Biochemist: The target is a DUF2383 domain-containing protein from Roseobacteraceae: MTDPQPVSASDDQLSTLQDLLSRSAETHAWFEEMAEKAEPDFRHVALKFRGLHVEQCDRITAIMTALGGEPDRSGGVRAAVNRTSVSLRSLFEEIDDDMMSAVEDAEAQLLAEFDAALSSLAPSRYRDELEQMKGELVTLLSEEPGDA

The starting antibody Fv, numbered sequentially along each chain, is: VH: DVQLQESGPSLVKPSQTLSLTCSVTGDSVSNGVGSWIRKFPGNRLEYMGYVASNGYAYYNPSLKSRISITRDTSKNQYYLDLNSVTTEDTATYYCANNYSMYWGQGTLVTVSA VL: DIVLTQSPATLSVTPGNSVSLSCRASQSVEAALHWYQQKSHESPRLLIKFTKSLNSGIPSRFSGSGSGTDFTLSINSVETEDFGMYFCQQLNPPPYTFGGGTKLEIK

Predicted complex (target, then binder):
């Protein structure tokens, strides 16, 4: 009995992490589709976000496993595929300013899932890792101006 | 276009519960994050809390035992309940999206005997 | 809670001149800082997202800079429509606290 929080998590905490993982996987798939279909000028932005999200999905999976959970990325990907085709079609028809705004709206939903997970977890190195991931996402958003 | 609009009483008596509704059009609350912010006389803004797309709610610790933020996805609305109000809760109340930054017009609520 | 300290409290400027508004956080919020303008009887208007990202429809005379604990909103060639209150808000971690505001008034 050496730390205030053991290396395991409650069912409620694991459920919050699963919601975060599902949203991350959905967001990764959304950017995968965007990278395939976006105008060349925007594709590099989509690839940067895709790269971040695939890495973060891997890190969240590892955290859930370390905390005794059974991570599942497949549901989020299937949901993203179904929604993404409709959303991207609408986005490409409404050109320019909406593309980066759509990115920021999608990321805002994921940032809120990070905050939900951070609020549910006790202090630990795993919570610190999630906080770092949130910071990485915020930093990338600040590097890609909304007015381009 | 996303629009948010607050509704509810403009006058509430001390010790009662303040209940406000945020009606959303142009987006679904099932996919969004609804926040409540209030502005006191003297231009001080206070973040009250949010309800996330998965139904998880966060509350500012300063309001902890008095606040509830909920949603109804079928009506496409967010709700704020603030219990046991005092005159210090007199403020303009706003609903807004987290990070996406669409704000309602605000509704002034006065707490007075 | 993260305390955001805005300075100056009031800034008087002649239209055409440039100004900088400061927001200092009590601990690092990385780049999670937004800037708002609020005119009398209006809702806050988002100007800058995530320290530097100009919100859609905001004039390019507005810009943001900084990181960690020290942040600046700059307005090049202030116009008469720019007067009002300016607030910063941090978004890491919750609660997403606001600064006390800077009143920009026309000299």
């Amino acid at each position: 009995m050496t730390d205030p929080q053991p290396v395991s998590a409650s069912d409620d905490q694991l459920s919050t992490l699963q919601d975060l993982l599902s949203r991350s996987a959905e967001t990764h798939a959304w950017f995968e589709e965007m990278a395939e279909k976006a105008e060349p000028d925007f594709r590099h932005v989509a690839l940067k976000f895709r790269g971040l999200h695939v890495e973060q999905c891997d890190r969240i999976t590892a955290i859930m496993t370390a905390l005794g959970g059974e991570p599942d990325r497949s549901g989020g990907v299937r949901a993203a595929v179904n929604r993404t085709s409709v959303s991207l079609r609408s986005l490409f028809e409404e050109i320019d300013d909406d593309m980066m705004s759509a990115v920021e709206d999608a990321e805002a939903q994921l940032l809120a899932e990070f905050d939900a997970a951070l609020s549910s977890l006790a202090p630990s190195r795993y919570r610190d890792e999630l906080e770092q991931m949130k910071g990485e996402l915020v930093t990338l958003l600040s590097e890609e101006p909304g007015d381009a | 276009d996303v629009q948010l609009q607050e509704s509810g009483p403009s006058l509430v008596k001390p010790s009662q519960t303040l209940s406000l509704t945020c009606s959303v059009t142009g987006d679904s609350v099932s996919n969004g994050v609804g926040s409540w912010i209030r502005k006191f006389p003297g231009n001080r803004l206070e973040y009250m809390g949010y309800v996330a797309s998965n139904g998880y709610a966060y509350y500012n610790p300063s309001l902890k035992s008095r606040i509830s933020i909920t949603r109804d996805t079928s009506k496409n609305q967010y709700y704020l309940d603030l219990n046991s109000v005092t005159t210090e809760d007199t403020a303009t109340y706003y609903c807004a999206n987290n990070y996406s930054m669409y704000w309602g017009q605000g509704t002034l609520v006065t707490v007075s005997a | 809670d993260i305390v955001l300290t805005q300075s100056p409290a009031t800034l008087s400027v002649t239209p055409g001149n440039s100004v900088s508004l400061s927001c200092r956080a009590s601990q690092s919020v990385e780049a999670a800082l937004h800037w708002y303008q609020q005119k009398s009887h209006e809702s806050p208007r988002l100007l800058i997202k995530f320290t530097k990202s100009l919100n859609s429809g905001i004039p390019s005379r507005f810009s943001g800079s900084g990181s960690g604990t020290d942040f600046t909103l700059s307005i090049n060639s202030v116009e008469t429509e720019d007067f009002g209150m300016y607030f910063c808000q941090q978004l890491n971690p919750p609660p997403y606290t606001f600064g006390g505001g800077t009143k920009l008034e026309i000299k």

Structural biologist: All structures and changes in binding here are computed, not measured.

Biochemist: The first candidate combines light-chain K49H and F50V. What happens?

Structural biologist: It is predicted to bind much worse than the starting design, which remains the reference. Framework residue K49 forms a salt bridge with target E104, and F50, in CDR-L2, rests against target L111, V138 and L141. The mutant cannot be placed reliably. Histidine is mostly uncharged and valine covers less hydrophobic surface, so either could be responsible.

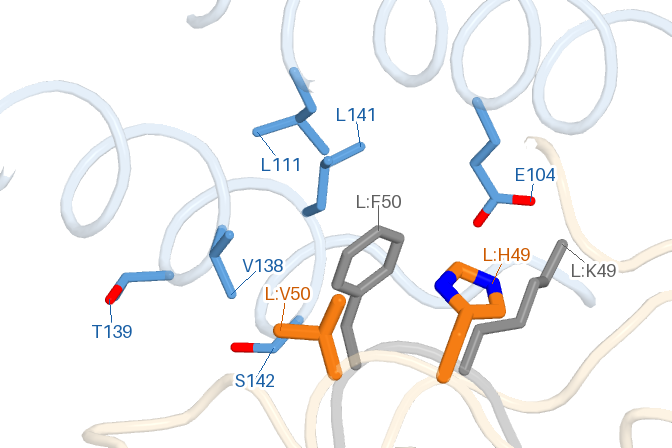
Light-chain K49H and F50V are overlaid on the earlier pose near target E104, L111, V138 and L141, with old side chains gray, new ones orange and target residues blue. The close-ups each come from a single predicted structure, whose polar contacts are dashed; the discussion ignores those that don't recur across predictions.

Biochemist: What about light-chain S53K, in CDR-L2?

Structural biologist: Predicted affinity is higher, making this the reference. Serine hydrogen-bonds to target E104 and the G146 backbone and touches P145. Lysine instead lies against target S142 and hydrogen-bonds to the E143 backbone. A long, positive side chain plausibly suits this acidic stretch.

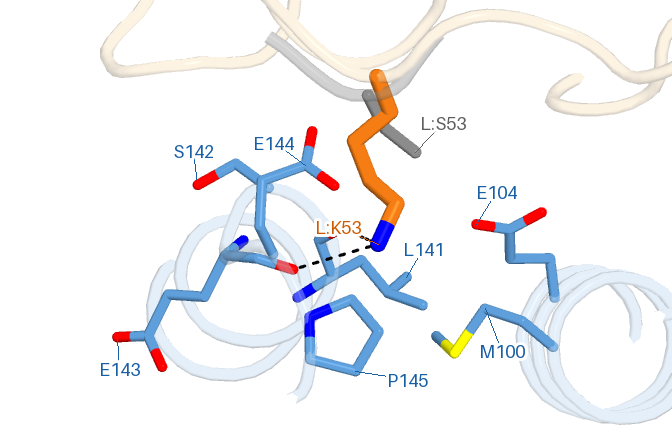
Light-chain S53K is shown with target E104, S142, E143 and P145.

Biochemist: And heavy-chain N31Q, in CDR-H1?

Structural biologist: That is predicted to be neutral, so the reference stays. Asparagine only grazes target Q109, while glutamine hydrogen-bonds through its backbone to target R23. Gains and losses elsewhere may cancel: light-chain N92 gains a hydrogen bond to target K134, for instance, while heavy-chain Y50 loses one to target S119.

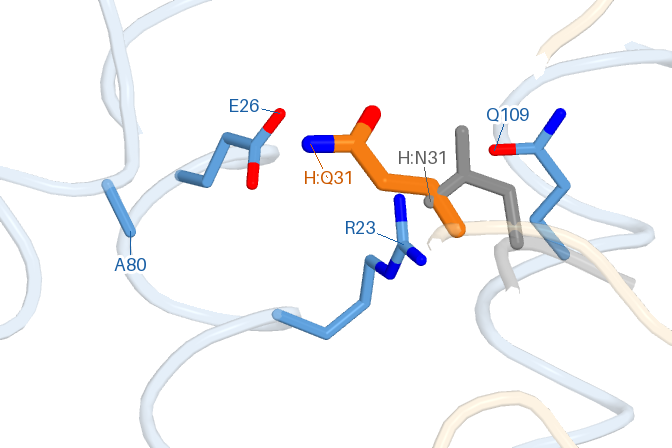
Heavy-chain N31Q appears with target R23 and Q109.

Biochemist: How does light-chain F50H fare?

Structural biologist: Predicted binding is far weaker, and it is dropped. Phenylalanine covers target L111, V138, L141 and S142, whereas histidine yields no dependable model of the complex. This mostly hydrophobic patch probably needs a large nonpolar ring, which neither histidine nor valine supplies.

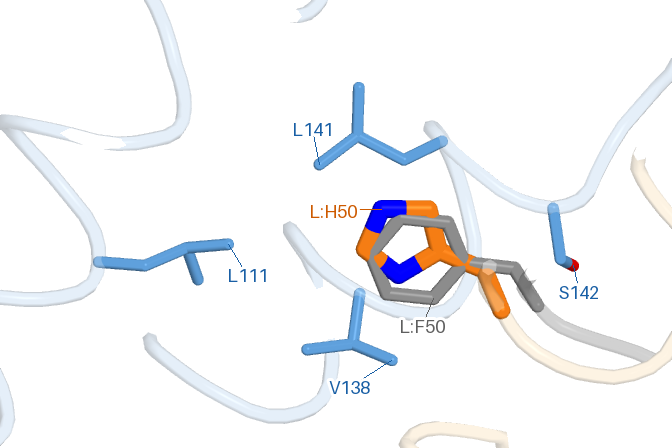
Light-chain F50H is drawn beside target L111, V138, L141 and S142.

Biochemist: Next is light-chain Y96R, in CDR-L3.

Structural biologist: The calculation strongly disfavors it, leaving the reference unchanged. Tyrosine hydrogen-bonds to target D115; with arginine, the binder's position is uncertain. One might expect arginine to pair with aspartate, but its length, or its charge near target K134, may interfere.

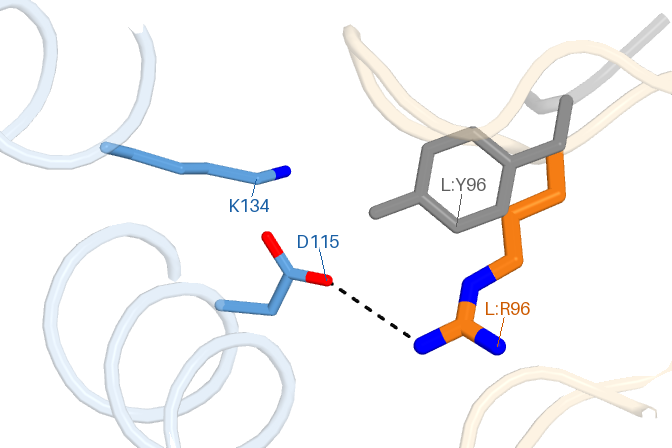
Light-chain Y96R is shown near target D115 and K134.

Biochemist: Suppose heavy-chain Y56W comes with light-chain A31R?

Structural biologist: The pair is predicted to bind worse and is not kept. In CDR-H2, tryptophan leans on target A116 where tyrosine met S120. In CDR-L1, alanine skims target V138 and S142, while arginine packs against S142 and hydrogen-bonds to it. However, heavy-chain Y50 loses its contacts with target D115 and S119. Added bulk may shift the interface, though neither mutation can be singled out.

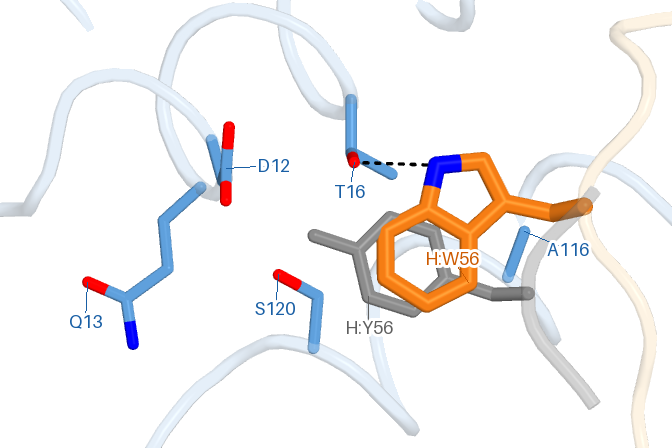
Heavy-chain Y56W is pictured with target T16, A116 and S120.

Biochemist: What of heavy-chain A52T together with light-chain N92F?

Structural biologist: This candidate is favored by the calculation and becomes the reference. In CDR-L3, asparagine hardly reaches target E131 and K134, but phenylalanine lies across both and G135, and its backbone hydrogen-bonds to K134. Glycine leaves room for a ring on a helix surface. In CDR-H2, threonine gives up alanine's packing on target A116 and only brushes A112 and E113. The ring looks the likelier contributor, but this pair cannot establish that.

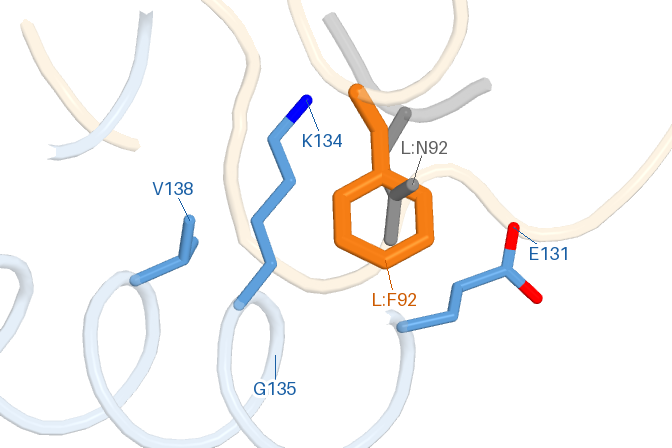
Light-chain N92F is shown with target E131, K134, G135 and V138.

Biochemist: Then heavy-chain S53R with light-chain L91D?

Structural biologist: They are predicted to be severely deleterious, so the reference stands. Heavy-chain S53, in CDR-H2, hydrogen-bonds to target R23, and the backbone of light-chain L91, in CDR-L3, to target K134. No credible bound arrangement emerges for the mutant. Arginine could repel R23, or aspartate could bury a charge where leucine sat.

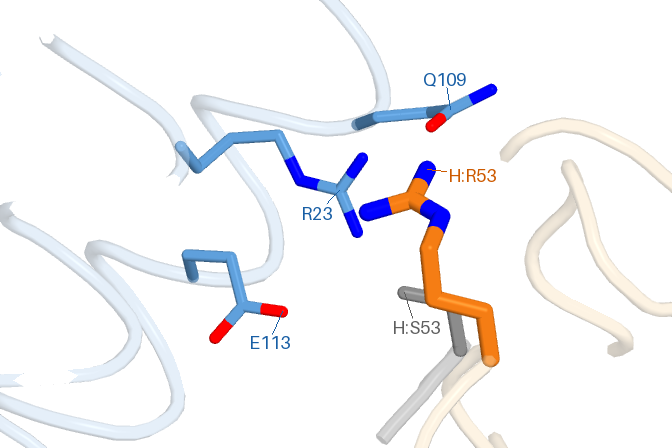
Heavy-chain S53R is superimposed on the earlier pose near target R23, Q109 and E113.

Biochemist: What does light-chain Y96H do?

Structural biologist: It is predicted to bind better, and is carried forward. Tyrosine packs against target D115 and hydrogen-bonds to it, while histidine makes only glancing contact with D115 and K134, so the contacts don't explain the gain. Perhaps a compact, mostly neutral ring fits here more easily than tyrosine or arginine.

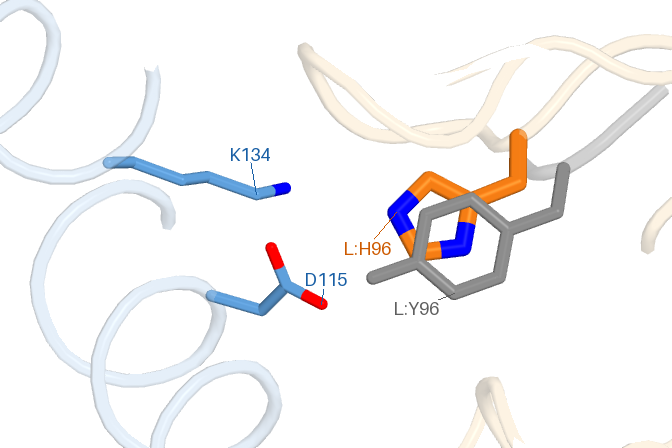
Light-chain Y96H appears beside target D115 and K134.

Biochemist: And heavy-chain Y56F?

Structural biologist: Predicted affinity is about the same, and tyrosine stays. Phenylalanine keeps the contact with target A116 but not S120, and light-chain K52 loses a salt bridge to target D147. The tyrosine hydroxyl seems to matter little.

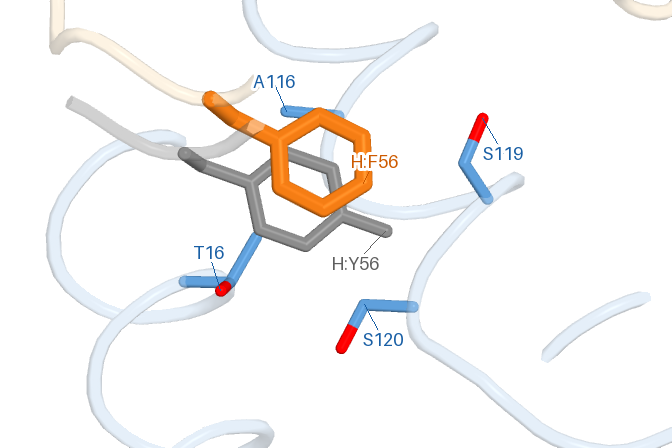
Heavy-chain Y56F is drawn with target A116, S119 and S120.

Biochemist: What follows from light-chain F92A?

Structural biologist: Predicted binding is weaker, so the reference keeps phenylalanine. Alanine retains the backbone hydrogen bond to target K134 but loses the packing across E131, K134 and G135. The salt bridge from light-chain K52 also goes, but it did so in the previous candidate without evident cost. That points to the ring itself as useful.

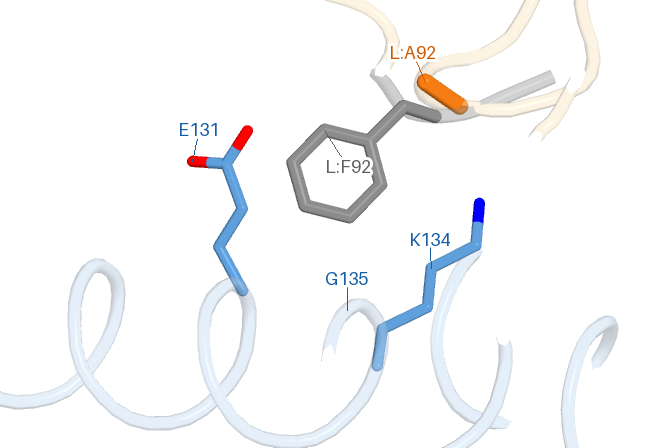
Light-chain F92A is shown against target E131, K134 and G135.

Biochemist: How about its CDR-L3 neighbor, light-chain P93Y?

Structural biologist: The mutation is predicted to be beneficial and joins the reference. Proline scarcely meets target E131; tyrosine both packs against it and hydrogen-bonds to it, probably thanks to its reach and hydroxyl. Other contacts shift too: the heavy chain gains hydrogen bonds to target Q109 and the A112 backbone, while heavy-chain Y99 and light-chain L91 lose theirs to target K134.

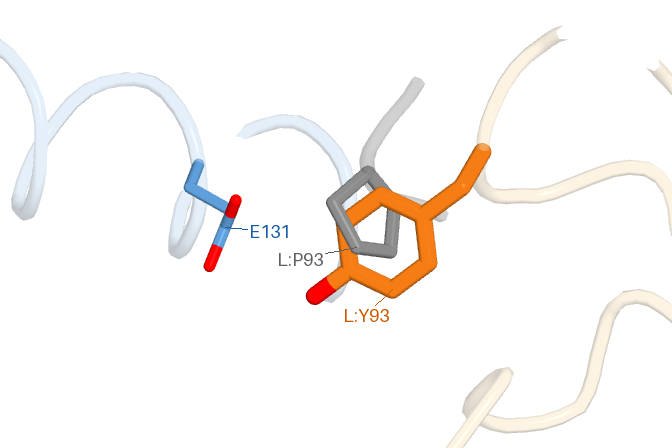
Light-chain P93Y is pictured with target E131.

Biochemist: Now take heavy-chain V33D and N98K, plus light-chain K53R.

Structural biologist: Predicted affinity is higher, and the reference takes all three. Light-chain R53 keeps lysine's salt bridge to target E104 and hydrogen bond to the L141 backbone. It also bonds to the E143 backbone and packs on M100 and E104 rather than S142 through E144. Arginine's broad, charged tip can serve several oxygens at once.

In CDR-H1, aspartate touches target A112 where valine touched Q109. In CDR-H3, lysine replaces asparagine's hydrogen bond to target D105 with packing, possibly helped by their opposite charges. The individual contributions cannot be separated.

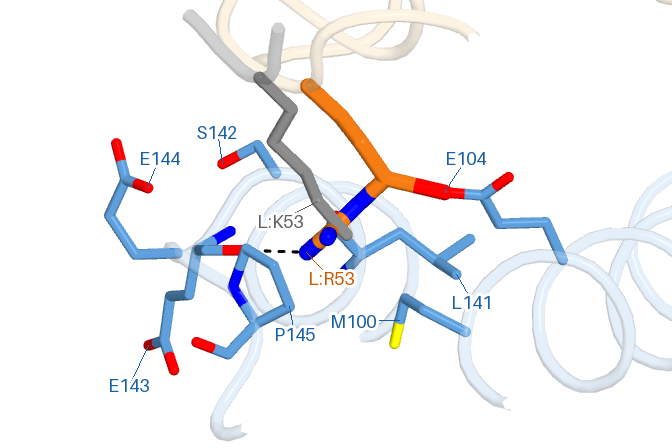
Light-chain K53R is shown among target M100, E104, L141 and E143.

Biochemist: What happens with heavy-chain Y58P, in CDR-H2?

Structural biologist: The calculation is essentially indifferent, and it is not adopted. Tyrosine only grazes target S119, and proline makes no lasting contact, suggesting a peripheral position. Nearby, heavy-chain S53 and N54 lose hydrogen bonds to target R23 and E113, while heavy-chain Y50 gains one to target D115.

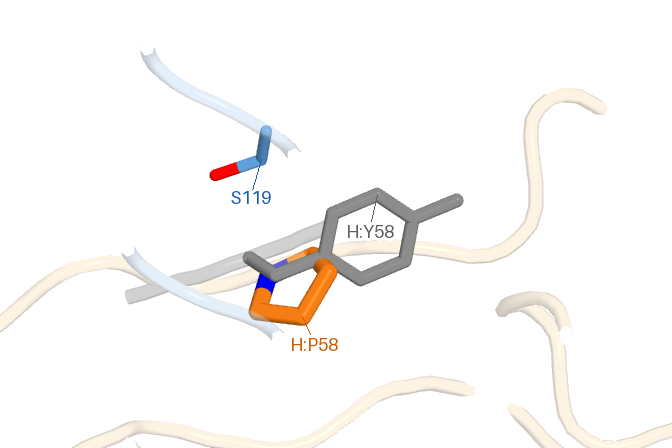
Heavy-chain Y58P is drawn near target S119.

Biochemist: And light-chain E30D, in CDR-L1?

Structural biologist: Predicted binding is little changed, so glutamate remains. Both acids touch target G135, and aspartate adds a hydrogen bond to T139. That may be offset as light-chain A31, F50 and F92 lose contact with target V138.

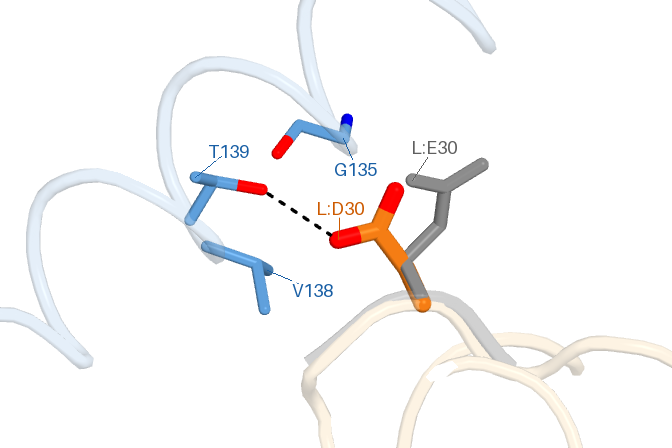
Light-chain E30D appears with target G135, V138 and T139.

Biochemist: Which design is best overall?

Structural biologist: The one carrying heavy-chain V33D, A52T and N98K with light-chain S53R, N92F, P93Y and Y96H. It is predicted to bind much better than the start, with a confidently modelled interface: VH: DVQLQESGPSLVKPSQTLSLTCSVTGDSVSNGDGSWIRKFPGNRLEYMGYVTSNGYAYYNPSLKSRISITRDTSKNQYYLDLNSVTTEDTATYYCANKYSMYWGQGTLVTVSA VL: DIVLTQSPATLSVTPGNSVSLSCRASQSVEAALHWYQQKSHESPRLLIKFTKRLNSGIPSRFSGSGSGTDFTLSINSVETEDFGMYFCQQLFYPPHTFGGGTKLEIK

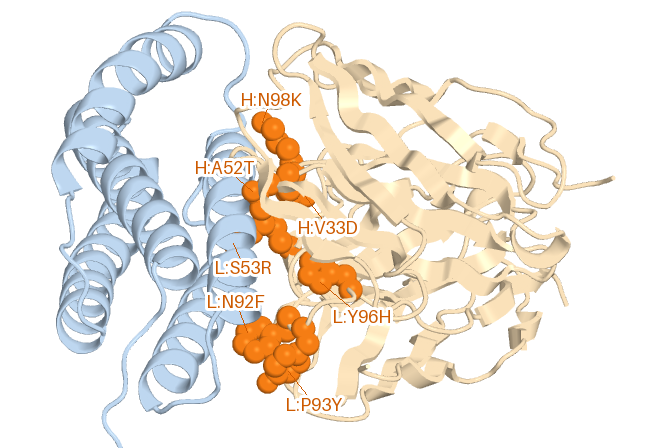
The final complex shows the target in pale blue, the binder in pale orange and the changed side chains as orange spheres.

Biochemist: So what does this target want from a binder?

Structural biologist: The predictions favor a large nonpolar ring at light-chain 50, covering target L111, V138 and L141, and aromatics at light-chain 92 and 93, along the helix bearing target E131, K134 and G135. Near target E104, they favor a long, positive side chain at light-chain 53, alongside light-chain K49.

At target D115, they prefer histidine at light-chain 96, which hydrogen-bonds there in the final model. So does heavy-chain Y99, which also packs on target A108 and L111, though it is never varied. Heavy-chain 56 accepts tyrosine or phenylalanine against target A116, while heavy-chain 31 and 58 and light-chain 30 tolerate the substitutions tried.

The predictions argue against histidine at light-chain 50, alanine at light-chain 92 and arginine at light-chain 96. Three combinations are also disfavored, without a clear culprit: light-chain K49H with F50V, heavy-chain Y56W with light-chain A31R, and heavy-chain S53R with light-chain L91D.